Side-chain swaps in a nanobody against Listeriaceae thioredoxin

The target was thioredoxin from Listeriaceae, a member of a family of small redox proteins.

Target sequence: MTSIEIKSLEEFQNHMASEELVYVDFWKDNCPNCKMLDLSFQEFNNSAQAEKVKVLKVKLEEMGENFFFEQDIRQTPTLVLYKGGEELTRLNGFIPPNKIEEILEQNA

Starting nanobody: QVQLQESGGGLVQPGGSLRLSCAASGFTSRNIVFGWFRQAPGKEREFVAASSWRTGSTNYADSVKGRFTISTDNAKNTVYLQMNSLNSGDTAVYYCAAINTVLGISTAPERYRYWGQGTQVTVSS

Co-folded model of the target and the binder:
């Protein structure tokens, strides 16, 4: 899977403008569950489904609290699945690898 | 699950006014675009007006610009369409539509995922 660190609103919107399935990982520093979610994605990357999705890493300390508020992100990590800029689903906290895969199958 | 229900349609004389309401529920974020579309008998659904809830941006079809105003009441989770100076060409079923998107307003009905059931507006002498 392709994983990209997002550093600006413009960059975020450019990736959202395509019709691709995109996971967005809203995370922050000093966040144990964010590290657990990273491990879930490392294991998920071994699956056949991993080539079907792009992952955007959106960091609170980089993008700011106002950006997180506008996306209604109230805790970290929050994982959101988008297609063509449309939010399809979101999950808060730790998400195991099989759930990451299941959500893709449900929205493919 | 986003749900939309229109109300406020009816019979009105030419030059009259109506205010349509769309009760909305089930939003997960402020990244919502609301649209109003209309469909006359034998015609395709056409764009009327839209608003981005996050930014307050609006867009109007040329045929209604200056006569119609889209607005929202966040406390009531309601989207309005104020229709003034109505004429016979405005006769149609009016639909409220929405999409949960980080992108801007679209005039294409296929971009909207959620739709109400419609409310009839009839302009007759």
């Amino acid at each position: 899977m392709t994983s990209i660190e997002i550093k600006s609103l413009e960059e975020f919107q450019n990736h959202m403008a395509s019709e691709e399935l995109v996971y967005v990982d809203f995370w922050k520093d000093n966040c144990p569950n964010c590290k657990m979610l990273d491990l879930s994605f490392q294991e998920f990357n071994n699956s056949a489904q991993a080539e079907k999705v792009k992952v955007l890493k959106v960091k609170l300390e980089e993008m700011g609290e106002n950006f997180f508020f506008e996306q209604d992100i109230r805790q970290t990590p929050t994982l959101v699945l988008y297609k063509g800029g449309e939010e399809l689903t979101r999950l808060n906290g730790f998400i195991p690898p099989n759930k990451i895969e299941e959500i893709l199958e449900q929205n493919a | 699950q986003v749900q939309l229900q229109e109300s406020g349609g009816g019979l009105v004389q030419p030059g009259g006014s109506l205010r349509l309401s769309c009760a909305a529920s089930g939003f997960t974020s402020r990244n919502i675009v609301f649209g109003w579309f209309r469909q006359a008998p034998g015609k395709e659904r056409e764009f009327v007006a839209a608003s981005s809830w996050r930014t307050g941006s609006t867009n109007y079809a040329d045929s209604v610009k200056g006569r119609f105003t889209i607005s929202t009441d966040n406390a009531k989770n309601t989207v309005y369409l104020q229709m003034n100076s109505l004429n016979s060409g405005d006769t149609a079923v009016y639909y409220c539509a929405a999409i949960n998107t980080v992108l801007g307003i679209s005039t294409a009905p296929e971009r909207y995922r959620y739709w109400g059931q419609g409310t009839q507006v009839t302009v007759s002498s």

The site on the target combined helical residues (F12, Q13, M16, A17, F69, E70, Q71), strand residues (Y82, E86, E87, R90) and loops (E19, D72, G84, G85). All structures here were modelled, and every effect on binding is a prediction rather than a measurement.

Numbering runs sequentially along each chain and follows no antibody scheme. Swaps always refer to the nanobody, whose binding loops are CDR1, CDR2 and CDR3. Each variant was built on, and compared with, the best design so far, called the incumbent.

1. For T28→V + T101→K, the predicted outcome was a loss of affinity. The swaps removed a hydroxyl from CDR1 and put a positive charge in CDR3. Neither the starting design nor the variant could be placed reliably on the target, so contacts offered no explanation.

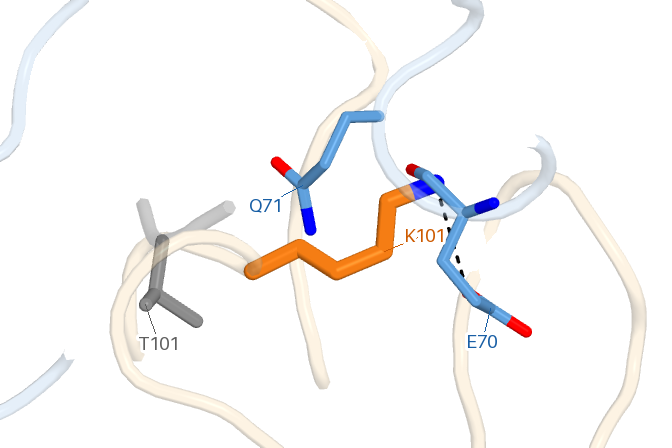
The T101→K swap near target E70 and Q71, with the old binder laid onto the new pose, the old side chain gray, the new one orange and target residues blue. The close-ups each come from a single predicted structure, whose polar contacts are dashed; the description keeps to bonds found in a majority of the models.

2. Binding after S29→T + T101→V was predicted to be worse than the incumbent's. CDR1 gained a methyl group, and CDR3 traded a hydroxyl for one. The binding mode remained uncertain, leaving the loss unexplained and the starting design in place.

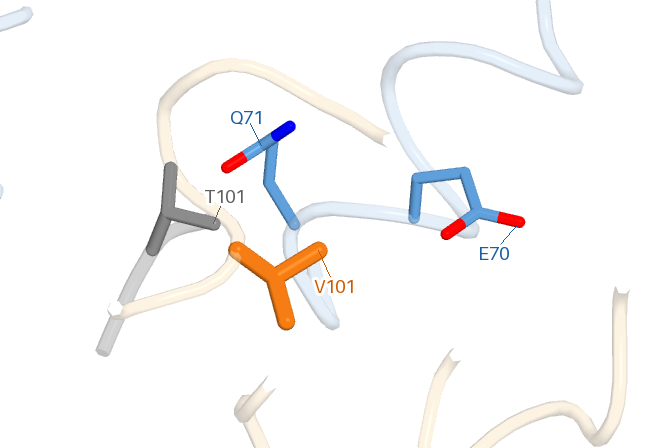
The T101→V swap near target E70 and Q71, with the old binder laid onto the new pose.

3. With T28→R + R113→S, the nanobody was predicted to bind about as tightly as before. This time a pose emerged. In CDR1, R28 formed a salt bridge with target E87 but also lay against target R90, whose like charge may have offset the attraction. In CDR3, S113 hydrogen-bonded to target E86. The swaps were not kept.

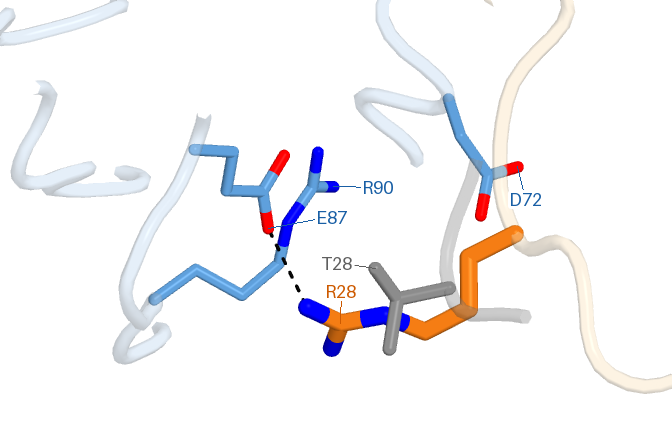
The T28→R swap with target D72, E87 and R90.

4. The R54→V + L103→F variant, modelled on the target, appeared to be a stronger binder. Where the incumbent had no dependable pose, V54 in CDR2 rested against target F69, E70 and D72, and F103 in CDR3 covered target Q13, M16, A17 and G85. A flat ring plausibly suited that patch, since methionine and alanine are nonpolar and glycine leaves its backbone exposed. The credit could not be divided, and both swaps were carried forward.

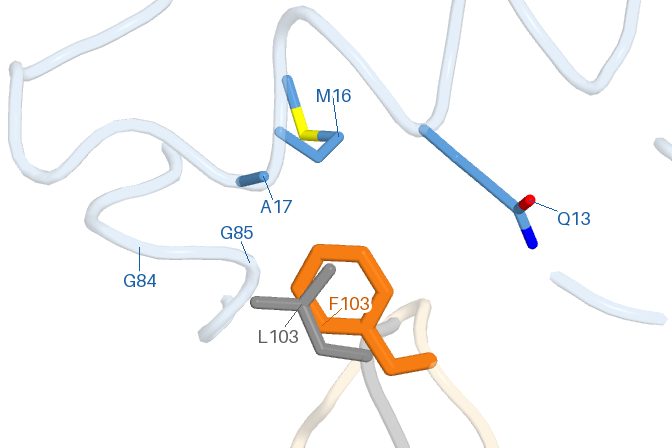
The L103→F swap with target Q13, M16, A17, G84 and G85.

5. S29→T + V102→A greatly diminished predicted affinity. In the incumbent, S29 hydrogen-bonded to target E87 and touched R90. V102 in CDR3 nestled among target F12, M16, Y82 and G85, with a backbone hydrogen bond to that glycine. The variant had no dependable pose. Alanine probably underfilled this hydrophobic pocket, although the accompanying swap could have contributed.

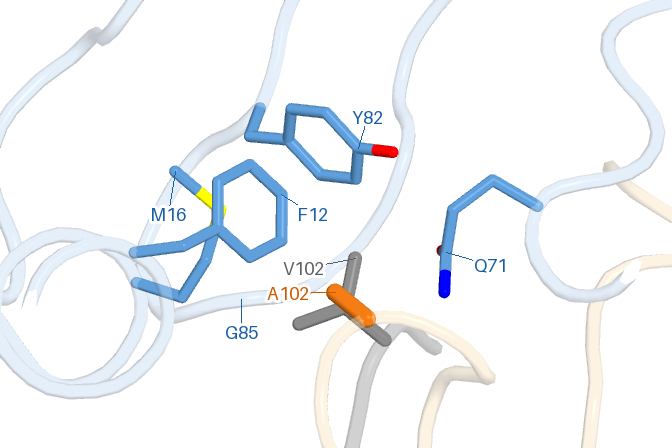
The V102→A swap with target F12, M16, Q71, Y82 and G85.

6. For R30→H + F103→N, the prediction was a large loss of affinity. R30 in CDR1 had held target D72 through a salt bridge and a backbone hydrogen bond, despite the like charge of target R74 nearby. Histidine is shorter and mostly neutral, while the small, polar asparagine seemed a poor substitute for a ring over target M16 and A17. Either swap could explain why the pose became uncertain.

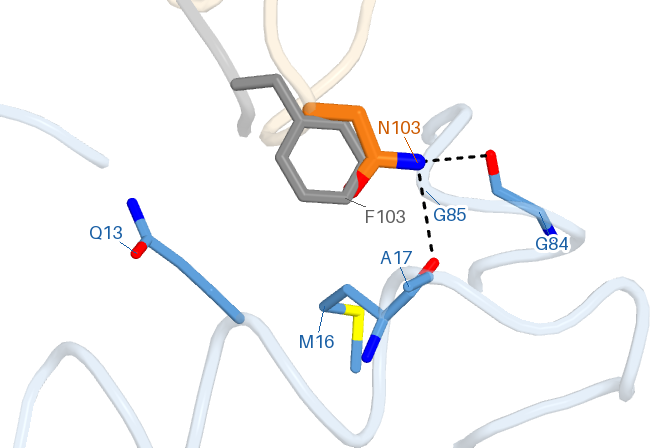
The F103→N swap with target Q13, M16, A17, G84 and G85.

7. Predicted binding after S57→Y + N100→W was far better than the incumbent's. In CDR3, N100 had touched target E87 and shared a backbone hydrogen bond with it, whereas W100 lay across target G85 and E86. Position 57 in CDR2 made no lasting contact either way, so the broad indole was the likelier contributor, though it was not tested alone. Elsewhere, binder N31 gained a hydrogen bond to target E87, and binder T55 met target F69. Binder S29 left target R90 and merely leaned on E87, while binder R30 lost its backbone bond to target D72. Both swaps were kept.

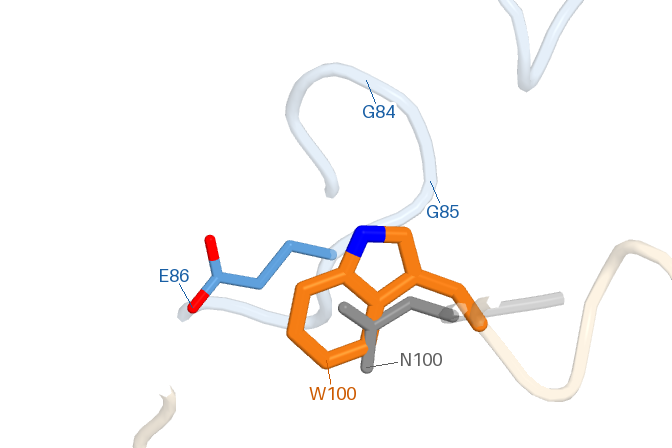
The N100→W swap with target G84, G85 and E86, with the old binder laid onto the new pose.

8. Once F103→L + R113→E was introduced, the nanobody became a much weaker binder in the prediction. The incumbent's F103 covered its patch and made a backbone hydrogen bond to target Q13, while R113 formed a salt bridge with target E19. The variant could not be placed reliably. Removing the ring and setting an acid near another acid were both plausible causes.

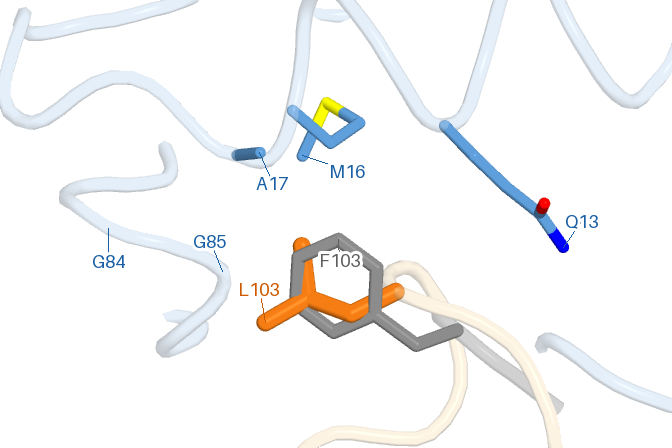
The F103→L swap with target Q13, M16, A17, G84 and G85.

9. The modelled F103→L + A108→E variant appeared to be a far weaker binder. L103 still touched target M16, A17 and G85 but lost hold of Q13, and binder V102 also lost its backbone hydrogen bond to that glutamine. Position 108 in CDR3 stayed clear of the target. This pointed toward the leucine, although extra negative charge could also have been unfavorable near an acidic site.

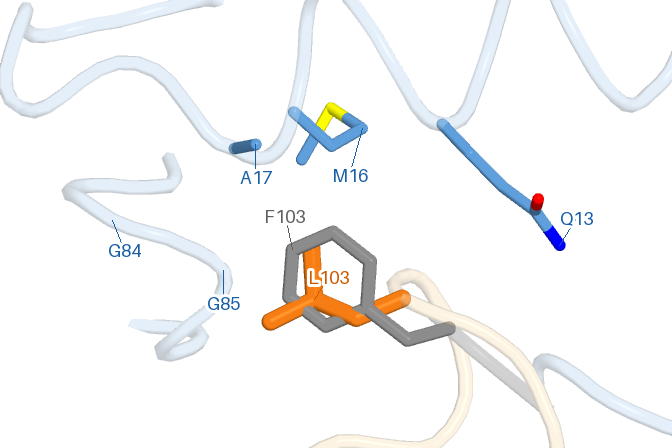
Target Q13, M16, A17, G84 and G85 around the F103→L swap.

10. F103→R + R113→T sharply reduced predicted affinity, and no trustworthy pose remained. Threonine could not reproduce the salt bridge from R113 to target E19. Arginine at 103 offered bulk, but its flexible, charged chain was presumably ill suited to the largely nonpolar surface that phenylalanine had covered.

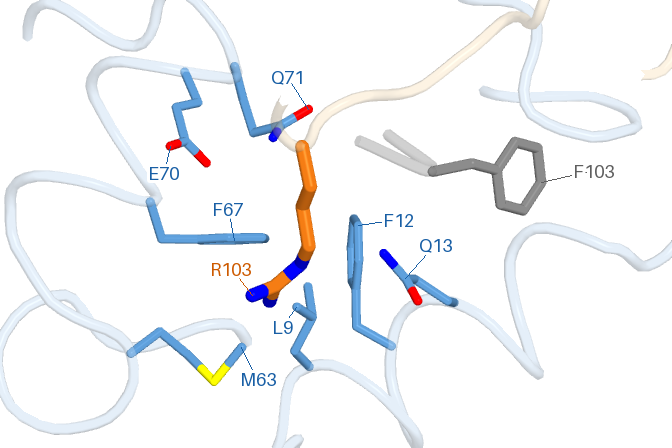
The F103→R swap with target residues including F12, Q13, E70 and Q71, with the variant laid onto the earlier design's pose.

11. For T101→P + V102→I, the computed outcome was a large loss of affinity. T101 had only grazed target E70 and Q71, whereas P101 made a backbone hydrogen bond to Q71. I102 kept the valine's pocket, additionally touched target Q71, and moved its backbone bond from Q13 to Q71. Binder T28 and S29 gained backbone bonds to target E86. These contacts did not explain the loss, though proline may have strained the loop or isoleucine crowded the pocket.

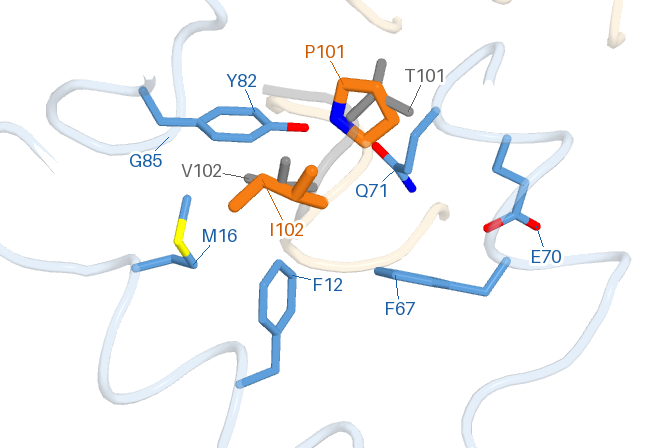
The T101→P and V102→I swaps with target residues including F12, M16, Q71 and Y82.

12. Binding after R30→S + F103→L was expected to be far worse than the incumbent's. By this stage position 30 had no persistent contact, and serine added none. As in variant 9, L103 stayed on target M16, A17 and G85, but the backbone bonds from binder positions 102 and 103 to target Q13 disappeared. Their loss with a different partner swap suggested that the ring helped seat CDR3 against the helix.

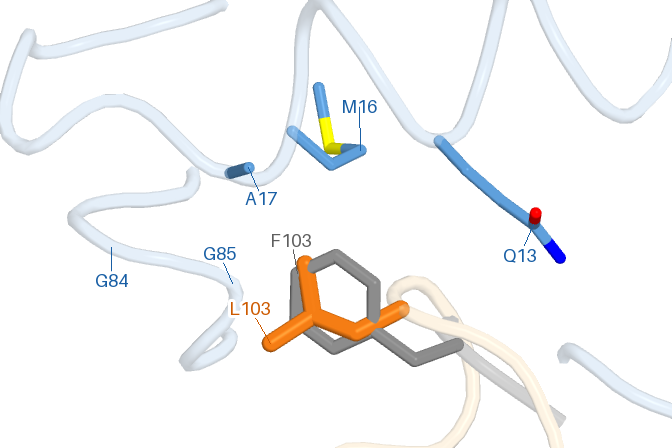
The F103→L swap beside target Q13, M16, A17, G84 and G85.

13. With T101→Y + F103→L, the nanobody was predicted to bind much more weakly. Y101 reached target E70, lying against it and forming a hydrogen bond, but L103 again lost target Q13. Binder N31 moved its hydrogen bond from target E87 to Q71, and binder T28 bonded to the E87 backbone. In CDR2, V54 and T55 let go of target D72 and F69, respectively. The new polar contacts apparently did not compensate.

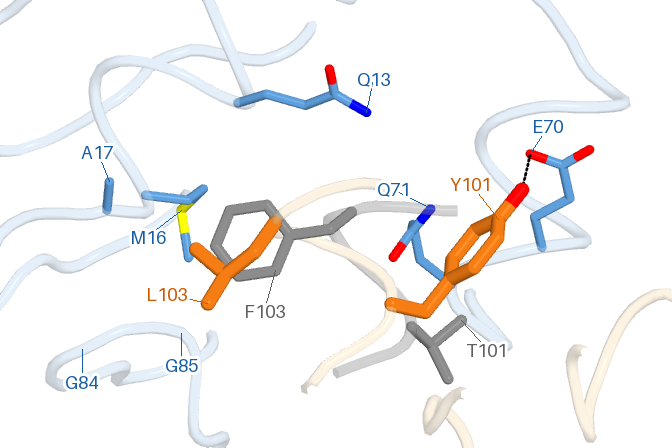
The T101→Y and F103→L swaps with target residues including Q13, M16, E70 and Q71.

14. The W100→Q + F103→L variant looked far weaker as a binder when modelled. It lacked both aromatic side chains that had flanked target G85, and its placement was uncertain. Glutamine can make hydrogen bonds, but probably could not replace the broad face that tryptophan had presented to target G85 and E86.

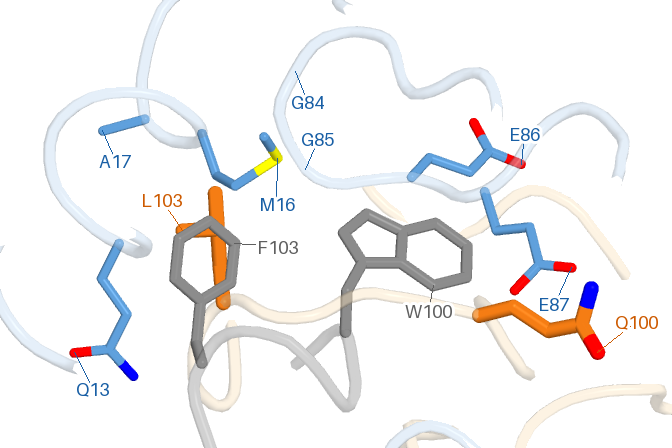
The W100→Q and F103→L swaps with target residues including M16, G85, E86 and E87.

15. W100→T + F103→L left predicted affinity far below the incumbent's, again without a reliable pose. The short, branched threonine offered even less surface for target G85 and E86. Because other variants carrying L103 had also lost heavily, the cost of removing tryptophan could not be separated out.

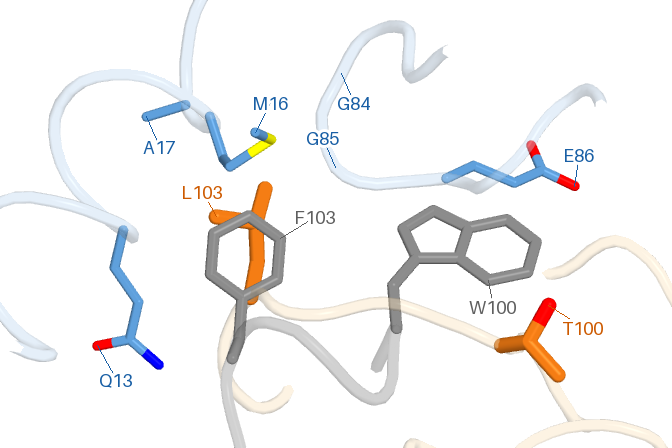
The W100→T and F103→L swaps with target residues including Q13, M16, G85 and E86.

16. For W100→H + F103→T, a large loss of affinity was predicted. Histidine retained a ring at 100, though a smaller and more polar one, and threonine was likely too short to span the target patch from Q13 to G85. The model gave no firm pose, and neither swap could be singled out.

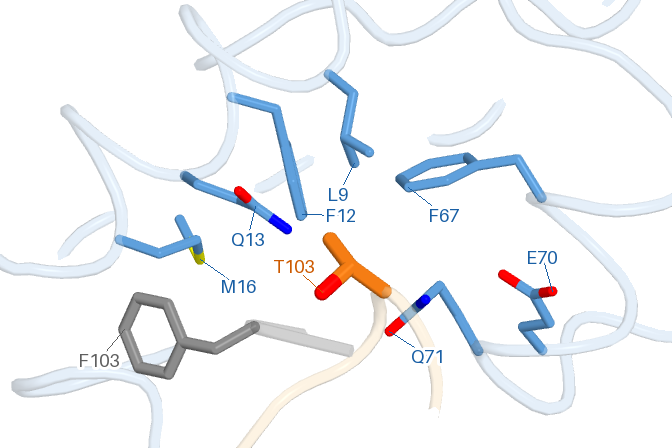
The F103→T swap with target residues including F12, Q13, M16 and Q71, with the variant laid onto the earlier design's pose.

17. Predicted binding after S29→T + V33→I was better than the incumbent's. Each swap added a carbon to CDR1. T29 leaned on target E87 as serine had, and position 33 stayed off the target, so the contacts did not explain the gain. Subtle support of the loop's shape was possible. T29 had also appeared in the losing variants 2 and 5, with other partners and on earlier designs. Both swaps were carried forward.

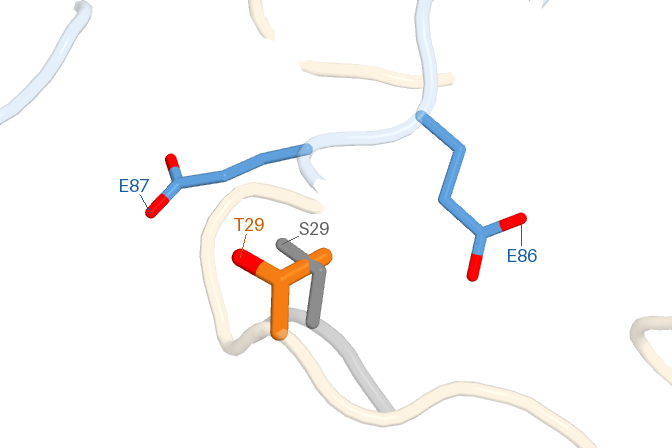
The S29→T swap with target E86 and E87.

18. Once N31→K + F103→Y was introduced, the nanobody was expected to bind more weakly. N31 in CDR1 had hydrogen-bonded to target E87 and the Q71 backbone. K31 instead touched target D72 and formed a salt bridge with E87, but approached the positive R90. Y103 kept its backbone bond to target Q13 and its contact with M16 and G85, and gained hydrogen bonds to the M16 and G84 backbones, but no longer rested on Q13 or A17. Binder T28 gained a bond to target E86. Repulsion or a shifted ring may have outweighed these additions, and the incumbent stayed.

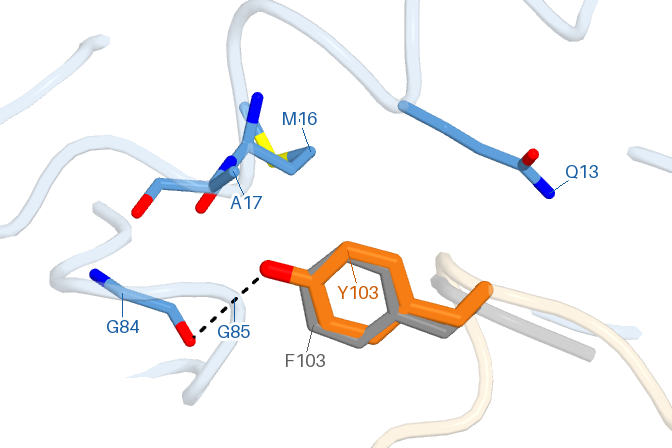
The F103→Y swap with target Q13, M16, A17, G84 and G85.

The best design overall was variant 17, which carried S29→T + V33→I + R54→V + S57→Y + N100→W + L103→F. It was predicted to bind far better than the starting nanobody, and its interface was modelled with confidence.

Final nanobody: QVQLQESGGGLVQPGGSLRLSCAASGFTTRNIIFGWFRQAPGKEREFVAASSWVTGYTNYADSVKGRFTISTDNAKNTVYLQMNSLNSGDTAVYYCAAIWTVFGISTAPERYRYWGQGTQVTVSS

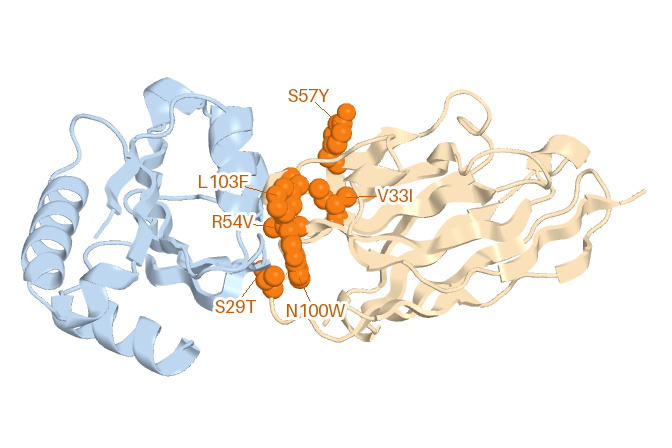
The final complex, with the target pale blue, the binder pale orange and side chains that differ from the start shown as orange spheres.

For this target, the predictions favored an interface centered on CDR3. They favored tryptophan at 100 over target G85 and E86, valine at 102 in the pocket of target F12, M16, Y82 and G85, and phenylalanine at 103 across target Q13, M16, A17 and G85. Hydrogen bonds secured this segment, linking binder T101 and V102 to target Q71, and binder V102, F103 and R111 to target Q13. Binder R113 supplied a positive charge for target E19 and also bonded to the G84 backbone.

At the edges, the favored side chains were compact. Binder T29 lay against target E87, and the neutral N31 bridged E87 and the Q71 backbone. Binder V54 rested on target D72, and T55 on target F69 and E70. Binder I33 and Y57 came with predicted gains but had no demonstrated role of their own.

Since swaps always came in pairs, the cautions are inferences. The predictions argued against giving up the large rings at 100 and 103, resizing V102, putting proline at 101, or removing the charge that faced target E19. Positive side chains reaching for target E87 also met R90 and brought no predicted gain. Overall, the models favored close nonpolar fit around target M16 and G85 over simply adding hydrogen bonds or salt bridges.